# Designing a minibinder against a bacterial manganese transport regulator

The target is a bacterial manganese transport regulator, and the binder is a helical protein of 65 residues.

Target sequence: MECERVGMHKNYLEENYLENIYMLSLEKEKVKHKDIMEKMKRAKSVVTKAIHILVEKRYLTYGEDKIVRLTDEGLHIAEKVYQKHVYLKELLLKVGIDTDTAEKEACDIEHVLSDDSFEKIKNYIKK

Starting binder: SIEELYEELRRLARLMKIYANYYKYYRKKPSPDGKVEAAEARARWREYRREYKRVLKEYRRALAQ

A model of the two together, with the target as the first chain:
């Protein structure tokens, strides 16, 4: 909801959900609607809409058992976003930014930066 | 590079973890759909485990120089 209000592209919102569900899936055998609400601090109706959109796009499954699962396609997207997050956060920490700020800013940057730009930045820094 | 190999090992470990969690859930379901899903999760886990072992050999070789 807030991402849509600030004019973010749907891909950014979808990536944010997929990444958070990915992180929950690393911690839990069962990812429930409630877990997503708590992790993302979003209203029930907002999370429900996001889940249904992502199921329609075949990035998630959400069946009678009420368990949210990533498909192979969803995992691919989530893993790429997560790799950007980890890299950017560690980079920000390395230059002296505090942990809370680094986490927040990595999260913001990972959705704005294209895959191509991210790879070029990584390659430049490796020099 | 050694850093790239390390990052790949971490990526593969995460994927193995997720499919292991899916397997644990689906193996408890008493339905034919649960059995199919458990088998698929185990197959994906085995694929990533094979790749993990391959990358680990490269990583260890790179560390030993």
């Amino acid at each position: 909801m807030e991402c849509e209000r600030v004019g973010m592209h749907k891909n950014y919102l979808e990536e944010n959900y997929l990444e958070n569900i990915y992180m929950l899936s690393l911690e839990k055998e069962k990812v429930k609607h409630k877990d997503i609400m708590e992790k993302m601090k979003r209203a029930k109706s907002v999370v429900t809409k996001a889940i249904h959109i992502l199921v329609e796009k075949r990035y998630l499954t959400y069946g009678e058992d009420k368990i949210v699962r990533l498909t192979d396609e969803g995992l691919h997207i989530a893993e790429k976003v997560y790799q950007k997050h980890v890299y950017l956060k560690e980079l920000l920490l390395k230059v002296g930014i505090d942990t809370d700020t680094a986490e927040k800013e990595a999260c913001d940057i990972e959705h704005v930066l294209s895959d191509d730009s991210f790879e070029k930045i990584k390659n430049y820094i490796k020099k | 590079s050694i850093e790239e190999l390390y990052e790949e090992l971490r990526r593969l470990a995460r994927l193995m973890k997720i499919y292991a969690n899916y397997y644990k859930y689906y193996r408890k379901k008493p339905s034919p759909d649960g059995k199919v899903e458990a088998a698929e999760a185990r197959a994906r886990w085995r694929e990533y485990r094979r790749e993990y072992k391959r990358v680990l050999k490269e990583y260890r070789r790179a560390l030993a120089q």

The site spans the target's helical residues Tyr22, Ser25, Leu26, Asp72, Leu75 and Glu79, along with loops bearing Glu29, Asp65 and Arg69. The binder meets it mainly through its first helix.

All structures and binding outcomes here are computational predictions, and none comes from an assay. Each design makes substitutions in the template, the best binder up to that point.

## R14K/K17R

Q: What happens when R14K/K17R swaps two basic residues in the first helix?

A: Computed binding goes down. In the template, Arg14 hydrogen-bonds to target Tyr22, pairs with Glu79 and lies against Leu26 and Tyr82, while Lys17 also rests on target Leu26. The variant cannot be placed reliably. Charge is conserved, so side-chain shape may matter, though neither substitution can be singled out.

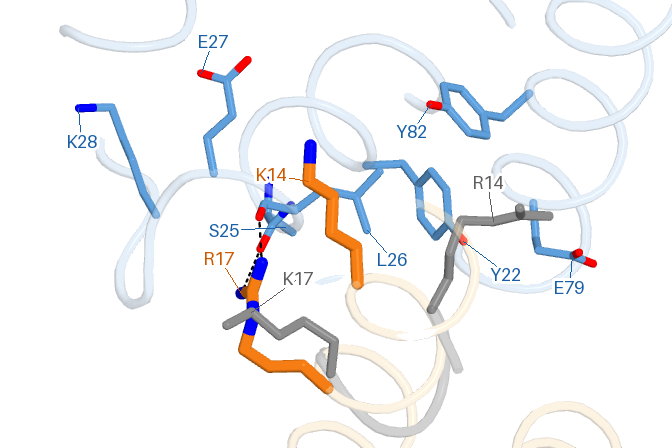
R14K/K17R near target Tyr22, Leu26, Glu79 and Tyr82, with old side chains gray, new ones orange and target residues blue. These views use one predicted model apiece and draw its polar contacts as dashes; the discussion ignores those that don't recur across predictions.

## R14N

Q: How does the design fare with R14N, a short, neutral residue in the first helix?

A: It ranks better and becomes the template. Asn14 keeps the hydrogen bond to target Tyr22 and the contact with Leu26, but gives up Tyr82 and Glu79. Binder Arg11 now forms the salt bridge to Glu79. A compact amide apparently suffices here when a neighbor can pair with the acid.

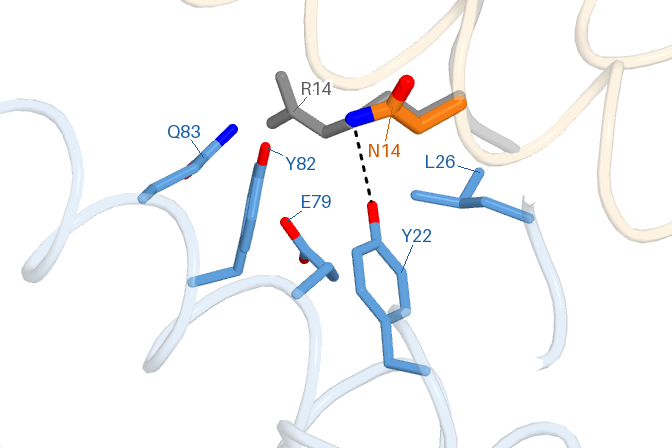
R14N beside target Tyr22, Leu26, Glu79, Tyr82 and Gln83.

## K24L

Q: What does K24L do, late in the first helix?

A: Computed binding goes down sharply. Lys24 lies against target Glu29, and with leucine no dependable binding arrangement emerges. A positive, flexible side chain probably suits this acidic loop residue better than a branched hydrocarbon does.

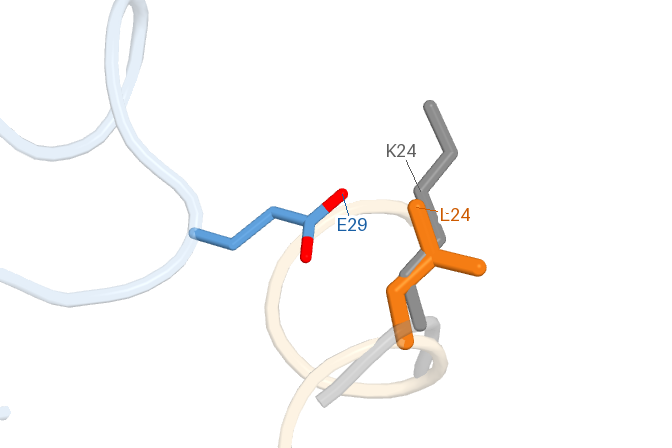
K24L near target Glu29, with the variant superimposed on the template's pose.

## E3L/K17S

Q: What follows from E3L/K17S, both in the first helix?

A: The design ranks far worse. Binder Glu3 only grazes target Tyr87, whereas Lys17 rests on Leu26, and the variant's placement is uncertain. Serine may be too short to cover that leucine, but the substitution at position 3 could also contribute.

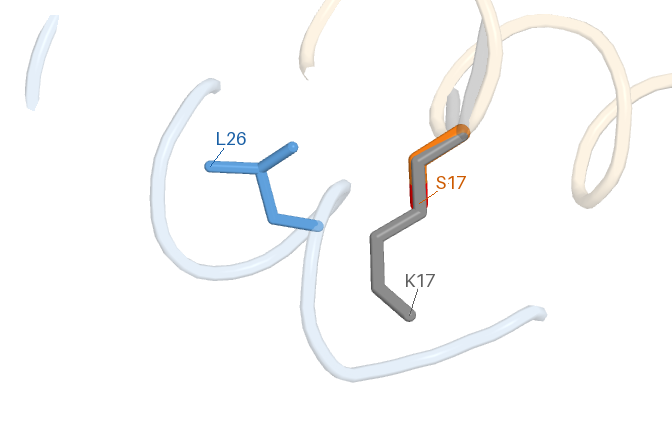
K17S near target Leu26, with the variant overlaid on the template's pose.

## E37I

Q: How does E37I, in the second helix, affect the design?

A: Computed binding goes up by a large margin, making this the new template. Glu37 has no lasting contact with the target, but Ile37 packs against target Arg69. Arginine has a hydrocarbon stem beneath its charged tip, which plausibly offers isoleucine a surface. Binder Tyr26 also gains a hydrogen bond to target Asp65, while binder Lys28 loses its salt bridge to Glu29.

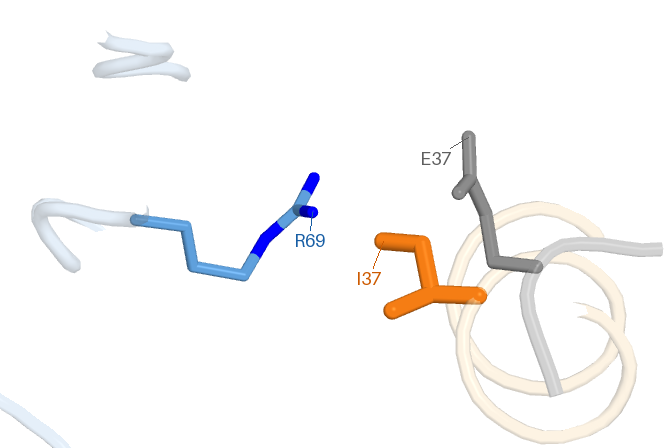
E37I next to target Arg69.

## N21W

Q: What comes of N21W, which puts a large aromatic residue in the first helix?

A: This design ranks worse. Asn21 hydrogen-bonds to the backbone of target Ser25 and Leu26 and touches target Lys28 and Glu29. The variant binds differently in the model, with Trp21 against target Ser45, Val46 and Lys49. The bulky ring probably cannot replace the amide's close fit to the backbone.

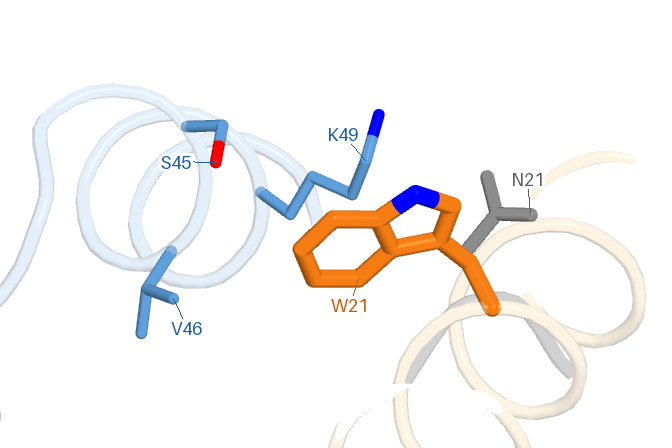
N21W with target Ser45, Val46 and Lys49, the old binder superimposed on the new pose.

## I37W

Q: What happens when I37W enlarges this second-helix residue?

A: Computed binding goes down steeply. Ile37 sits against target Arg69, but Trp37 finds no stable partner. Binder Tyr26 switches its hydrogen bond from target Asp65 to Arg69, and binder Tyr25 loses contact with Glu29. The position seems to need a compact shape as well as hydrophobicity.

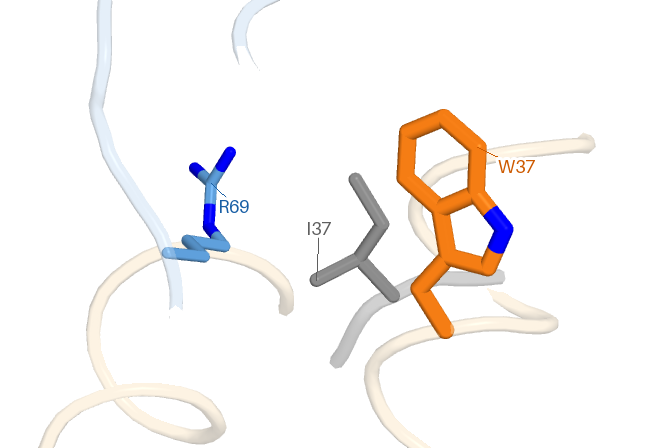
I37W alongside target Arg69.

## K24P

Q: How does K24P, a proline within the first helix, turn out?

A: It ranks worse than the template. Pro24 loses the lysine's contact with target Glu29. Binder Lys17 and Tyr25 gain contacts, but the hydrogen bonds from Asn14 to target Tyr22 and from Asn21 to target Ser25 disappear, as does the salt bridge from Glu7 to target Lys122. Like leucine, proline removes a positive charge near Glu29, and it may also distort the helix.

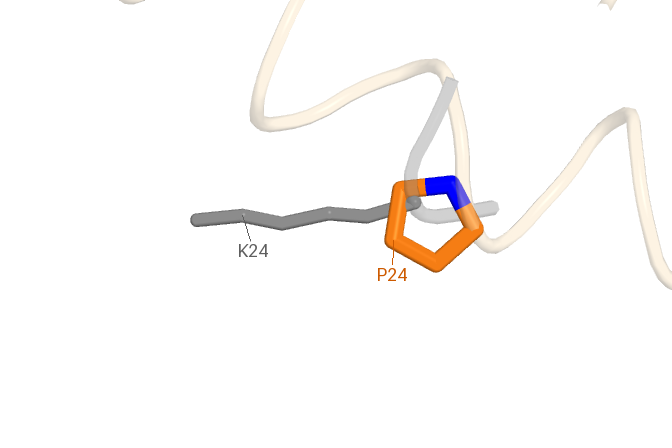
K24P with the old binder overlaid on the new pose and no target residue near enough to draw.

## K17N/R44N

Q: What is the effect of K17N/R44N, one asparagine in each helix?

A: Computed binding goes down a long way. Asn17 hydrogen-bonds to the backbone of target Leu26 in place of the lysine's packing. Arg44 forms a salt bridge with target Asp72, which Asn44 scarcely reaches. Binder Asn21 and Lys24 also lose contacts around target residues 26 to 29. The missing salt bridge is a plausible cause, but the pair does not isolate it.

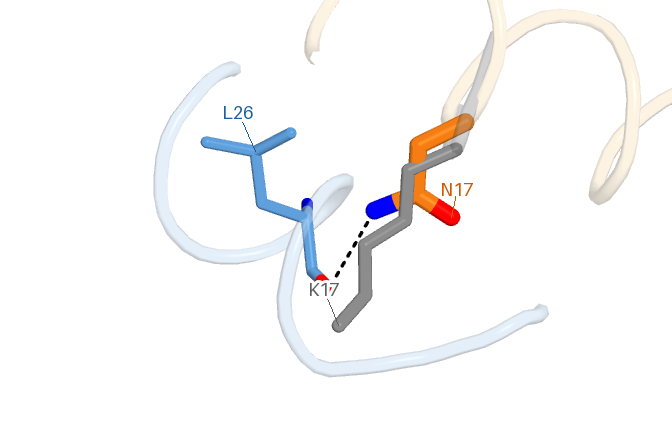
K17N beside target Leu26.

## E3D

Q: What does E3D do, shortening an acid near the binder's N-terminus?

A: The ranking stays about the same, and the template is kept. In this template Glu3 forms a salt bridge with target Lys126, whereas Asp3 makes no persistent contact. That peripheral pairing appears to contribute little.

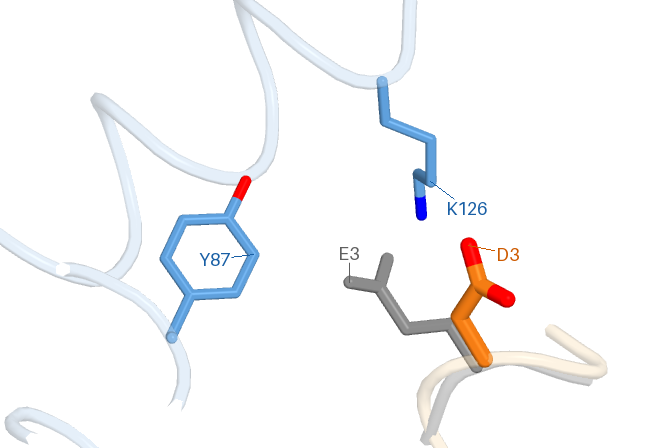
E3D with target Tyr87 and Lys126.

## N14Y/Y22W

Q: How does the binder respond to N14Y/Y22W, which enlarges two first-helix residues?

A: It ranks far worse. Asn14 hydrogen-bonds to target Tyr22, while the binder's own Tyr22 lies against target Arg69 and hydrogen-bonds to the backbone of Leu70. The variant has no trustworthy placement. Crowding at position 14 or loss of the hydroxyl at position 22 could each be responsible.

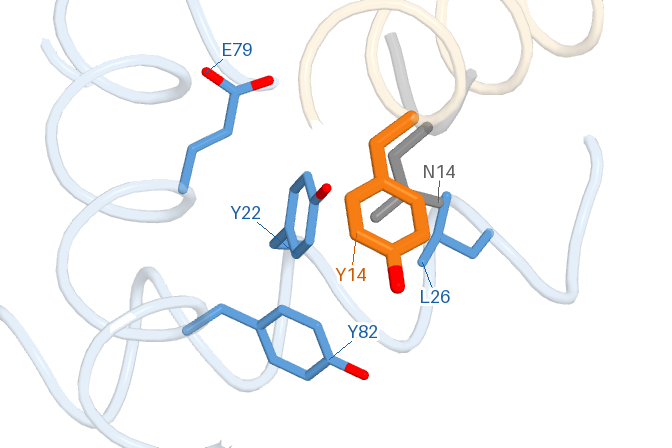
N14Y near target Tyr22, Leu26, Glu79 and Tyr82.

## R44F

Q: What does R44F bring to the second helix?

A: Computed binding goes down heavily. Phenylalanine cannot reproduce the salt bridge from Arg44 to target Asp72, and the model settles on no clear complex. This single substitution supports the idea, suggested by K17N/R44N, that Asp72 needs a positive partner here.

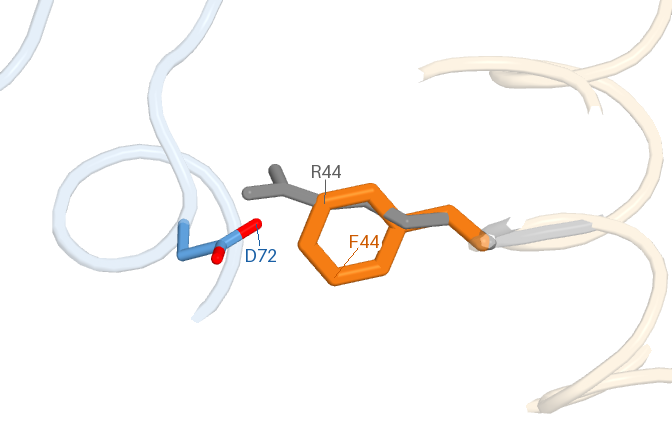
R44F near target Asp72, with the variant mapped onto the template's pose.

## R10D

Q: What happens when R10D reverses a charge in the first helix?

A: The result ranks far worse. Arg10 hydrogen-bonds to target Gln83 and packs against Gln83 and Val86, while Asp10 only brushes Gln83. Aspartate probably lacks the reach, and its charge may be unwelcome near target Glu79 and Glu90.

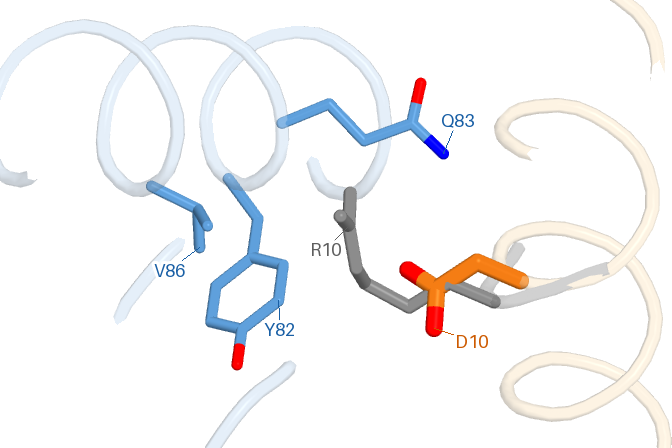
R10D with target Tyr82, Gln83 and Val86.

## L15H/I18V

Q: How does L15H/I18V fare, in the middle of the first helix?

A: Computed binding goes up, and both substitutions enter the template. Leu15 touches target Leu75, and His15 extends that contact to Glu79. Val18 keeps the isoleucine's packing on target Tyr22, Ser25 and Leu26 but no longer reaches Leu75. Binder Arg44 now packs against target Asp72, and binder Tyr48 gains a hydrogen bond to it. The pair may let the helices settle more snugly, though neither substitution can be credited alone.

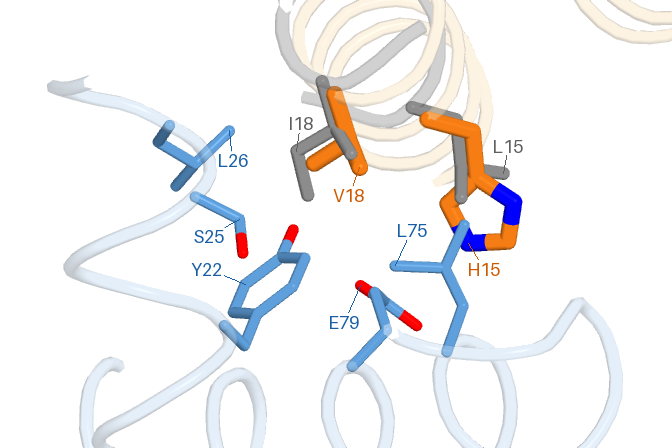
L15H/I18V among target Tyr22, Ser25, Leu26, Leu75 and Glu79.

## R11K

Q: What follows when R11K exchanges one basic residue for another in the first helix?

A: The design ranks much worse. Arg11 lies against target Glu79, whereas Lys11 forms a salt bridge with target Glu90 in an altered binding arrangement. Positive charge alone seems insufficient, and arginine's broad, flat tip may help hold the helix in place.

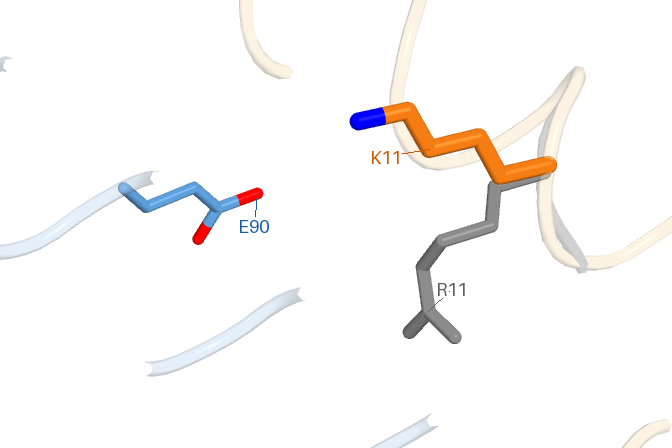
R11K with target Glu90, the old binder superimposed on the new pose.

## P32A

Q: What does P32A do at the start of the second helix?

A: Computed binding is essentially unchanged, so the template stays. Neither Pro32 nor Ala32 keeps in contact with the target, consistent with a position outside the interface.

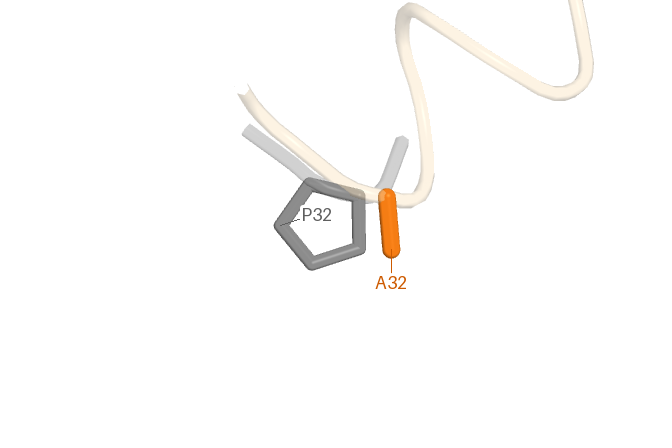
P32A, with no target residue close enough to be shown.

## What the target wants from a binder

The best design combines R14N, E37I and L15H/I18V. It ranks far better than the starting binder, and its interface is predicted with confidence.

Final binder: SIEELYEELRRLANHMKVYANYYKYYRKKPSPDGKVIAAEARARWREYRREYKRVLKEYRRALAQ

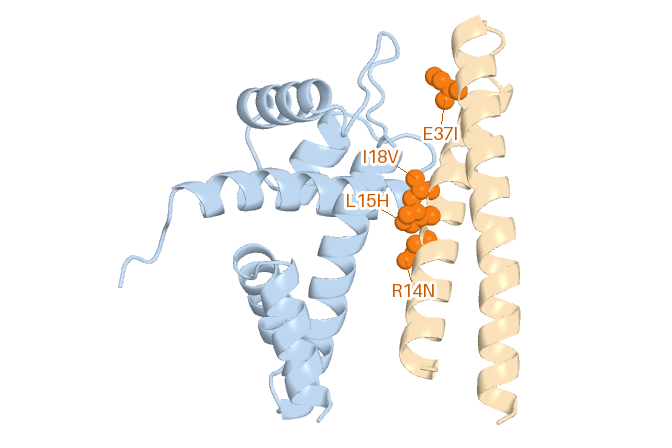
The final complex, with the target pale blue, the binder pale orange and side chains that differ from the start as orange spheres.

Along the first helix, the predictions favor arginines at binder positions 10 and 11, facing target Gln83 and Glu79. They favor asparagines at 14 and 21, which hydrogen-bond to target Tyr22 and to the backbone of Ser25 and Leu26. His15 and Val18, supported only as a pair, cover target Leu75 and the patch around Leu26. Lys24 suits target Glu29, and Lys17 rests on Leu26, though it is never varied alone.

Binder tyrosines 19, 22, 25 and 26 supply packing and hydrogen bonds across target residues 65 to 75, but their individual importance is untested. On the second helix, the predictions favor a compact hydrophobic residue at 37 against target Arg69, and arginine at 44, joined by Tyr48, at target Asp72.

The models argue against tryptophan at binder positions 21 or 37, leucine or proline at 24, aspartate at 10, phenylalanine at 44 and even lysine at 11. Positions 3 and 32 tolerate the small changes E3D and P32A, with no predicted gain.